The target is the putative hemocin immunity protein from Brucella: MEANGKIGPHQGIELKLMLEGKKPLAKFAADNGITAEQLGDADFAPYVKSGRIKQFTVQKFDGFVEWRIYCLPGEEWRAKLCVLMLEKGDDPYFRNLFDENDLHRIDGALLGYEKSDVEFFIETITKRRMQLTGQSI
The starting binder, a 71-residue minibinder that serves as the template: RRLIRRLDRYFDEIDFNEILEAEYEEVDDDEDDNIRTRYYRVRYRGRLYQLIIVRYGGFFILEFYLREIEE
Every structure and every effect on binding described here is computed by a prediction model; none has been measured in a laboratory.

Trial 1 makes four replacements in the binder: R38Y, F59R, E63Q and R67N. On strand 2, R38 forms a salt bridge with the target's D31 and bonds to the backbone of its G33. F59, in a loop, lies against the target's G108, L111, Y113, V118 and F121. E63, on strand 4, pairs with the target's R129, and R67 only grazes L132. With these replacements applied, binding to the target is presumably much reduced, and the template stays as it was. The model settles on no reliable position for the variant, so its new contacts can't be read. A likely factor is charge: two charged partners are neutralized, and an arginine enters a largely hydrophobic patch. The replacements can't be told apart.

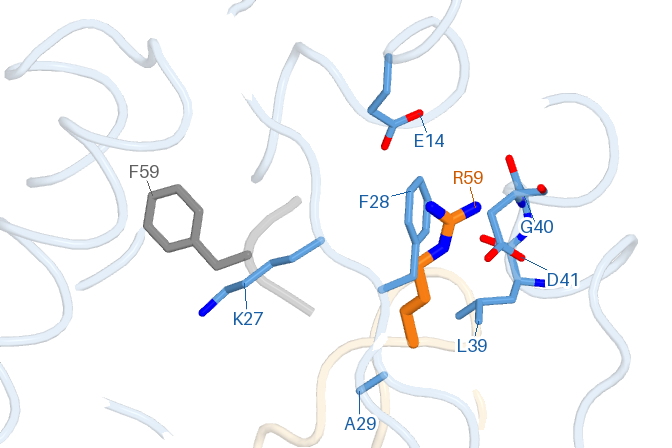
F59R, with the old side chain gray, the new one orange and the target's residues blue, including K27, F28 and L39; the variant is laid onto the earlier design's pose. Each close-up shows one of several predicted models, with close polar atoms joined by dashes; the text counts only contacts that most of the models share.

Trial 2 combines R1N, G57S, L62V and R67Q. R1 has no lasting contact, G57 sits in a loop at the edge of the target's I7, G8, Q11 and F121, L62 on strand 4 lies against A29 and V65, and R67 grazes L132. This variant binds the target about equally, probably, and the template is kept. S57 stays where G57 was, V62 has only light contact with A29 and D31, and Q67 touches nothing steadily. The smaller V62 gives up some packing, but the binder's R6 now forms a salt bridge with the target's E100, which may offset it.

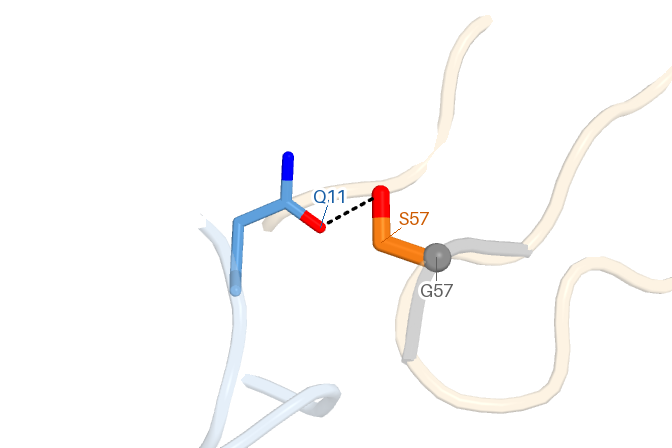
G57S beside the target's Q11.

Trial 3 brings D33R, F59Y, F64W and Y65F. D33 is a loop residue lightly touching the target around N4 to I7 and R128. F59 still fills the patch around L111, Y113 and F121. On strand 4, F64 lies against F61 and F64 of the target, and Y65 against L132 and T133. After these replacements, the binder is predicted to hold on to the target more loosely than the template does, so none is carried forward. Y59 keeps most of the old patch and adds a bond to the backbone of V118, W64 covers F61 and V65, and F65 gains R129. The contacts at the replaced positions therefore don't explain the decline; weakened contacts nearby, at the binder's N34 and G58, may contribute.

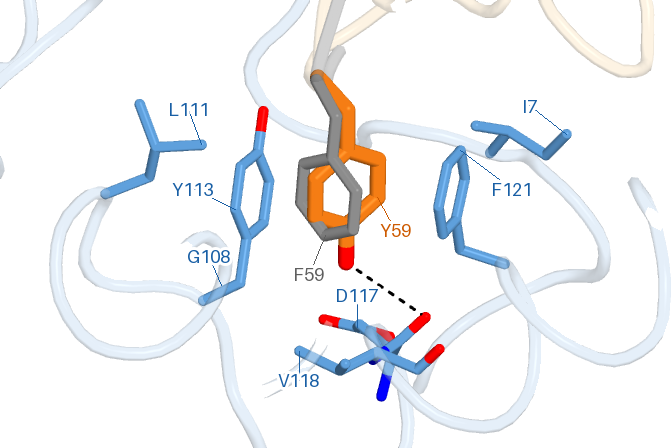
F59Y among the target's G108, L111, Y113, V118 and F121.

Trial 4 replaces two loop arginines: R5W and R9Y. R5 rests on the target's R129 despite the matching charge, and R9 sits near R95, also of like charge. The predicted outcome for binding is no change, and the template stays. W5 finds no lasting contact, while Y9 lightly touches D90 and R95. Both arginines had faced positive charge, so removing them may relieve some repulsion while giving up some contact.

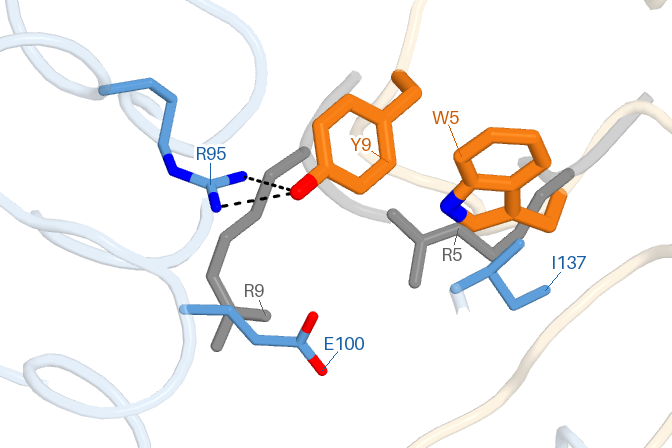
R5W and R9Y near the target's R95, E100 and I137, with the old binder laid onto the new pose.

Trial 5 applies D33H, N34Y, E63S and F64L. D33 is at the light loop contact described above. Its neighbor N34 packs against the target's K6 and Q11, and its side chain bonds to the backbone of I7. E63 pairs with R129, and F64 covers F61 and F64 of the target. If these replacements are engineered into this binder, the target is expected to find it a looser partner, and the template is unchanged. The binder shifts its position. Y34 keeps Q11 but not the bond to I7, S63 keeps a hydrogen bond to R129 without the charge pairing, and L64 retains only F61. Weaker polar and charged contacts plausibly contribute, though no single replacement can be blamed.

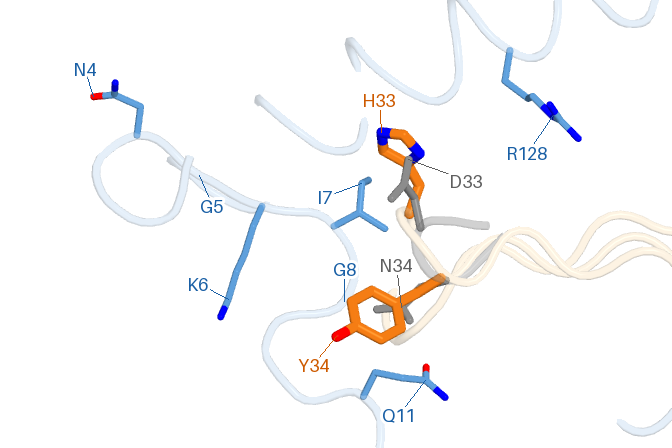
D33H and N34Y by the target's K6, I7, Q11 and R128.

Trial 6 pairs L7V with F59T. L7 is a loop residue just reaching the target's E100 and R129; F59 occupies the L111, Y113 and F121 patch. With both applied, binding to the target is presumably maintained, and the template is kept. V7 has no lasting contact. T59 leaves the old patch, lies against F28, and bonds through its side chain to the backbone of K27, while its own backbone pairs with that of A29. New hydrogen bonds may make up for the lost aromatic packing.

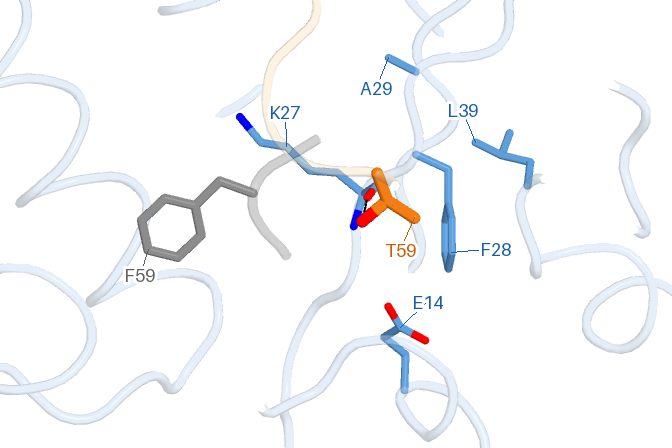
F59T by the target's K27, F28, A29 and L39, with the old binder laid onto the new pose.

Trial 7 introduces Y10E, G58H, Y65Q and R67H. Y10 has no steady contact in this template. The backbone of G58, in a loop, bonds to the target's Q11 and Y113, Y65 lies against L132 and T133, and R67 grazes L132. The variant binds the target worse, probably, and the template stays. H58 gains contacts of its own with Q11, F28 and L39, yet the binder shifts as a whole. Q65 keeps L132 but not T133. The bulk of histidine where a glycine sat may force the shift, though the other replacements could share in it.

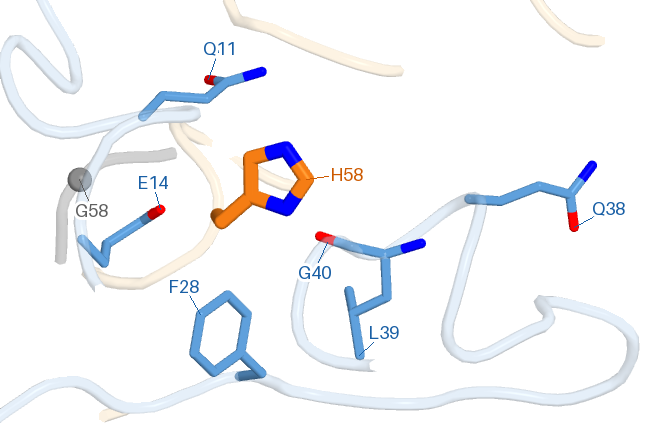
G58H near the target's Q11, F28 and L39, with the old binder laid onto the new pose.

Trial 8 tests D8S, F16Y, E21A and E63M. D8, in a loop, lightly touches the target's K60, F61, W67 and D90. On helix 1, F16 packs against F61, and E21 sits near the like-charged D62. E63 pairs with R129. After these replacements, the binder is predicted to hold on more loosely than the template does, and none is kept. S8, Y16 and A21 have no lasting contact, and M63 only brushes E100, H104, I125 and R129. Methionine has no charge to offer R129, a probable part of the loss.

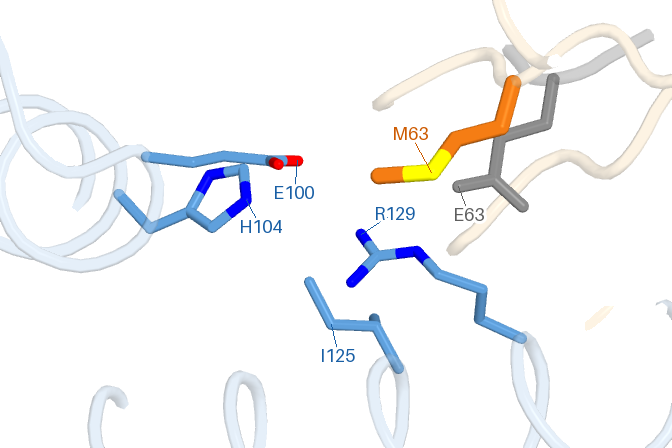
E63M among the target's E100, H104, I125 and R129.

Trial 9 makes the replacements D32E, G58D, E63T and R67F. D32, on strand 1, lightly touches the target's R128; G58 bonds through its backbone to Q11 and Y113; E63 pairs with R129; R67 grazes L132. The predicted outcome for binding is a decline, and the template stays. E32 and T63 have no steady contact, and F67 only grazes L132 and T133. D58 bonds to Y113 but lies close to the target's E14, where two negative charges likely repel. The missing pairing with R129 may matter as well.

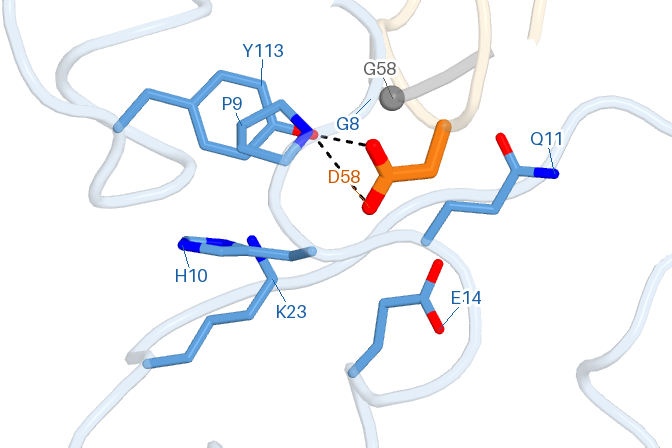
G58D near the target's Q11, E14 and Y113.

Trial 10 carries F60G and R67E, both on strand 4. F60 lies across the target's Q11, K27, F28 and L39, and R67 grazes L132. If both are engineered into this binder, the target is expected to find it a tighter partner. Both carry forward into a new template. G60 gives up the aromatic packing, but its backbone bonds to W67, while E67 touches nothing steadily. Elsewhere the binder's R6 now forms a salt bridge with the target's E100. The small glycine may allow a closer fit, but the trial doesn't separate the two replacements.

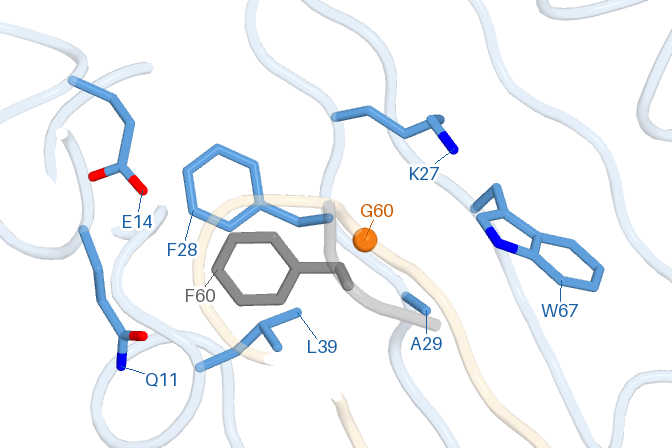
F60G by the target's Q11, K27, F28, L39 and W67.

Trial 11 adds I4N, R6M, N34W and F64Y to that template. I4, in a loop, packs against the target's L132 and T133. R6 pairs with E100, N34 bonds to the backbone of I7, and F64 covers F64 and V65 of the target. With these applied, binding is presumably much reduced, so the template is kept. N4 and M6 find no lasting contact. W34 packs on I7 and Q11 without the bond to I7, and Y64 covers F61 and V65. Losing hydrophobic contact at 4 and charge pairing at 6 probably hurts, in shares that can't be assigned.

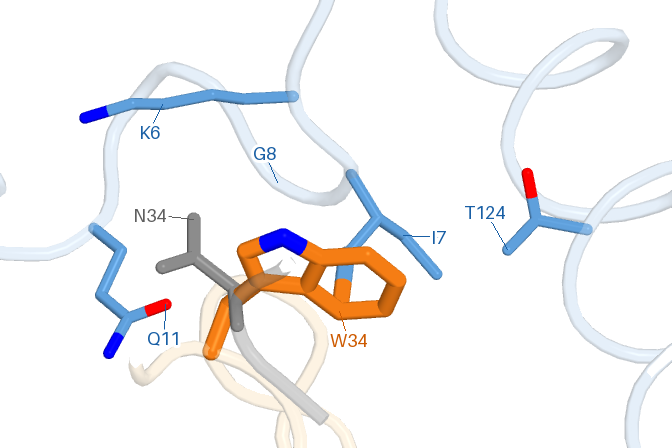
N34W by the target's K6, I7, G8 and Q11.

Trial 12 consists of F16L, E26L, I61H and F64Y. F16, on helix 1, packs against the target's F61. E26, on strand 1, has no steady contact. On strand 4, I61 lies against F121, and F64 against F64 and V65. This variant binds the target better, probably, and all four replacements enter the template. L16 keeps F61, L26 still touches nothing, and Y64 moves to F61. H61 keeps F121 and adds H104. This added contact is one plausible contributor, as are new bonds made by the binder's R38 and Y40 to the target's N32 backbone and D31.

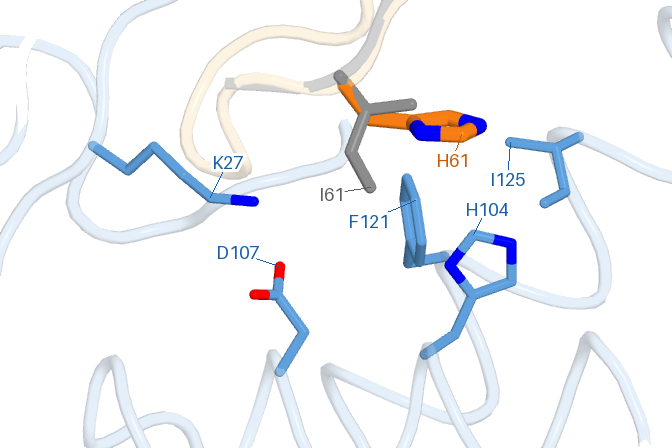
I61H among the target's H104, D107, F121 and I125.

Trial 13 replaces I35Q, R55E, Y56Q and E63Q. I35, on strand 2, packs against the target's I7 and R128. On strand 3, R55 lies on L39, and Y56 covers I7, F121, I125 and R128. E63 pairs with R129. After these replacements, the binder is predicted to hold on far more loosely than the template does, and the template stays. No dependable position emerges for the variant, so its contacts can't be described. Polar glutamines in place of I35 and Y56 likely suit the hydrophobic surface poorly, and the changes of charge may add to that.

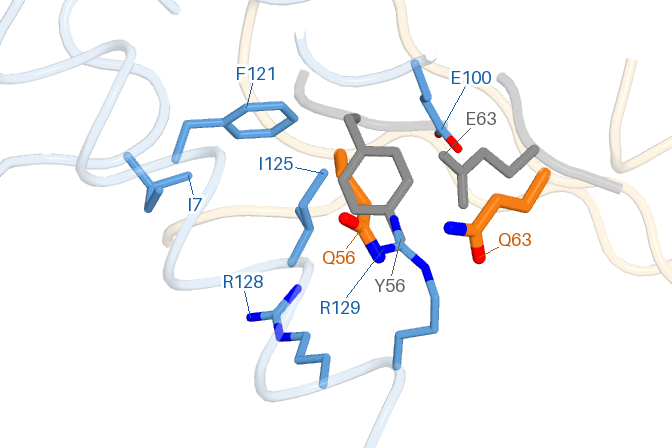
Y56Q and E63Q near the target's I7, F121, I125 and R129.

Trial 14 tries R9D, L16I, Y56F and G58A. R9 packs on the target's D90 near the like-charged R95; L16 covers F61; Y56 spans I7, F121, I125 and R128; the backbone of G58 bonds to Q11 and Y113. The predicted outcome for binding is a decline, and nothing is carried forward. D9 has no steady contact, while I16 and F56 keep the same partners as before. A58 packs on I7 and F121, but its backbone bonds to Q11 and Y113 are gone. That loss is a likely contributor, though the other replacements aren't excluded.

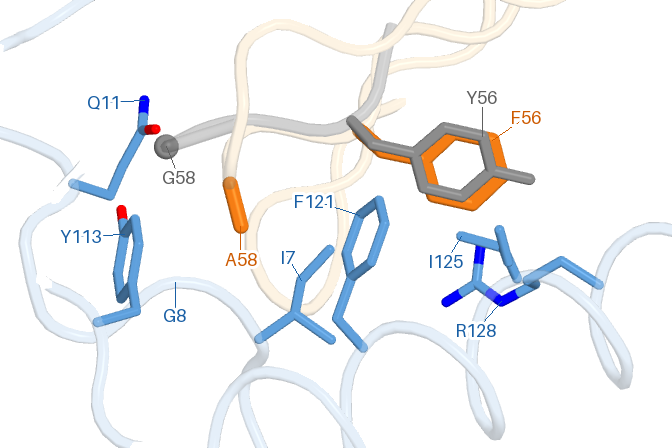
Y56F and G58A by the target's I7, Q11, Y113, F121 and R128.

Trial 15 has R6D and G60E. R6, in a loop, pairs with the target's E100 and also rests on R129. The backbone of G60 bonds to W67. If both are engineered into this binder, the target is expected to find it a looser partner, and the template is unchanged. D6 has no lasting contact. E60 packs on K27, F28, A29 and W67, and its side chain bonds to the backbone of A29. Those gains evidently don't compensate; placing a negative charge at 6, where the target offers E100, is a probable reason.

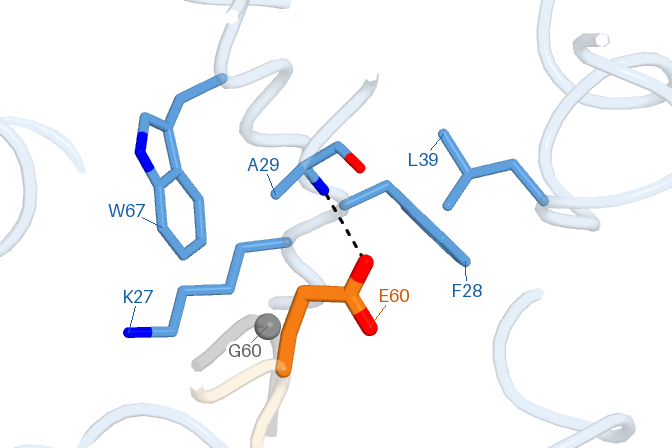
G60E by the target's K27, F28, A29 and W67.

Trial 16 tests R6M, Y10F, E21D and Y56R. R6 pairs with E100. Y10 now packs against the target's P92 and bonds to N96. E21 sits near the like-charged D62, and Y56 spans I7, F121, I125 and R128. With these applied, binding is presumably much reduced, and the template stays. M6 still touches R129 but can't pair with E100, and F10 and D21 find no lasting contact. R56 keeps F121 and I125 but sits near R128's neighbor R129, where like charges probably repel.

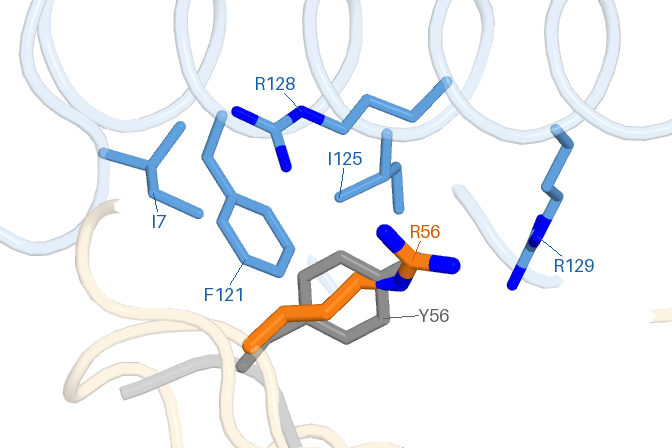
Y56R among the target's I7, F121, I125, R128 and R129.

Trial 17 joins R6Y to H61V. R6 pairs with the target's E100, and H61 packs on H104 and F121. The variant binds the target worse, probably, so the template is kept. Y6 moves onto H104, V61 retains only F121, and the binder shifts its position. Tyrosine has no positive charge for E100, which may explain part of the loss.

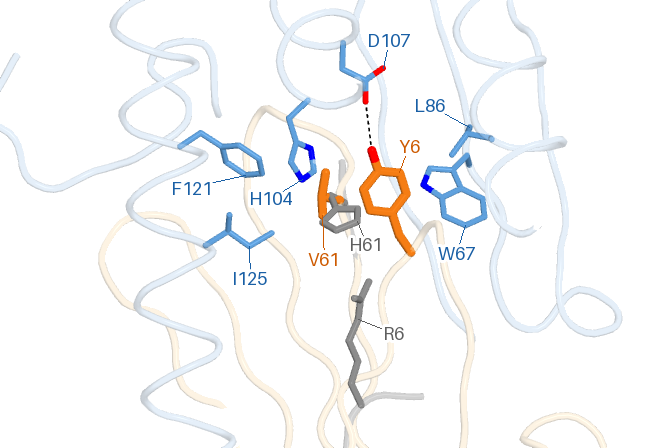
R6Y and H61V near the target's H104, D107, F121 and I125, with the old binder laid onto the new pose.

Trial 18 applies N17S, Y24K, F59T and I69L. N17, on helix 1, packs on the target's F61, and Y24, in a loop, on F64. F59 touches G8, Y113, V118 and F121, while I69 has no steady contact. After these replacements, the binder is predicted to hold on to the target more tightly than the template does, and all four are carried forward. S17 and K24 keep their partners, and L69 still has none. T59 packs on L111 and F121, and its backbone bonds to K27. That bond may help, but other contacts are both gained and lost, so the contacts don't settle the cause.

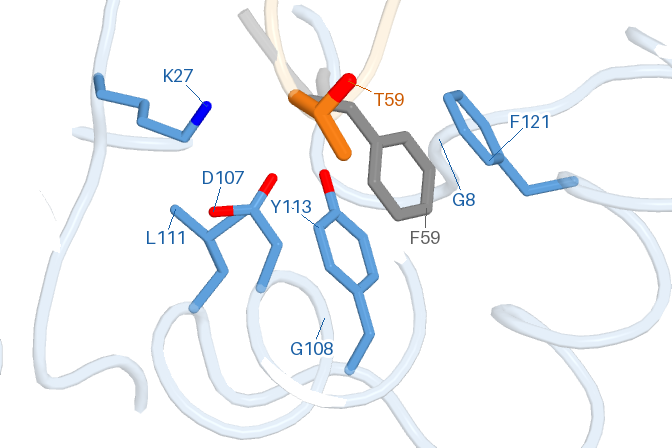
F59T by the target's K27, L111, Y113 and F121.

The overall best is the design from trial 18, which is predicted to bind far better than the starting binder. It carries F16L, N17S, Y24K, E26L, F59T, F60G, I61H, F64Y, R67E and I69L: RRLIRRLDRYFDEIDLSEILEAEKELVDDDEDDNIRTRYYRVRYRGRLYQLIIVRYGGTGHLEYYLEELEE

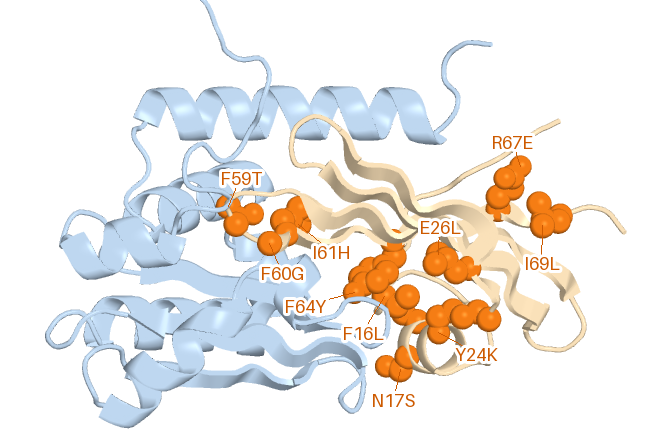
The whole final complex, with the target pale blue, the binder pale orange and the side chains that differ from the start shown as orange spheres.

No trial changes one residue alone, so what follows is what the predictions favor, not proof for any single position. This target seems to want a hydrophobic and aromatic center with well-placed charges around it. Y56 covers I7, F121, I125 and R128, and every trial that replaces it declines, even with phenylalanine. I35 beside it is best left hydrophobic, as are L16 and L20 facing the target's F61.

Around that center, charge should oppose charge. A positive side chain at 6 suits E100; methionine, aspartate and tyrosine there all accompany declines. An acid at 63 suits R129; glutamine, serine, methionine and threonine all come with losses. Arginines at 38 and 55 suit D31, and the trials that remove them fare far worse. N34, which bonds to the backbone of I7, looks better kept than exchanged for a large aromatic residue.

The loop at 58 to 60 favors small residues. G58 bonds through its backbone to Q11 and Y113, and histidine, aspartate and alanine there all coincide with declines. Threonine at 59 is tolerated in one trial and part of a gain in another, whereas arginine and tyrosine accompany losses. Glycine at 60 arrives with a gain, and glutamate in its place with a loss. Histidine at 61 looks favorable beside H104.

Position 64 gives a mixed answer, since tyrosine appears in both a large decline and a gain. Position 67 barely meets the target, so its changes teach little. The main things to avoid are bulk at 58, like charges facing E14, E100 or R129, and uncharged side chains where the target offers a charge to pair with.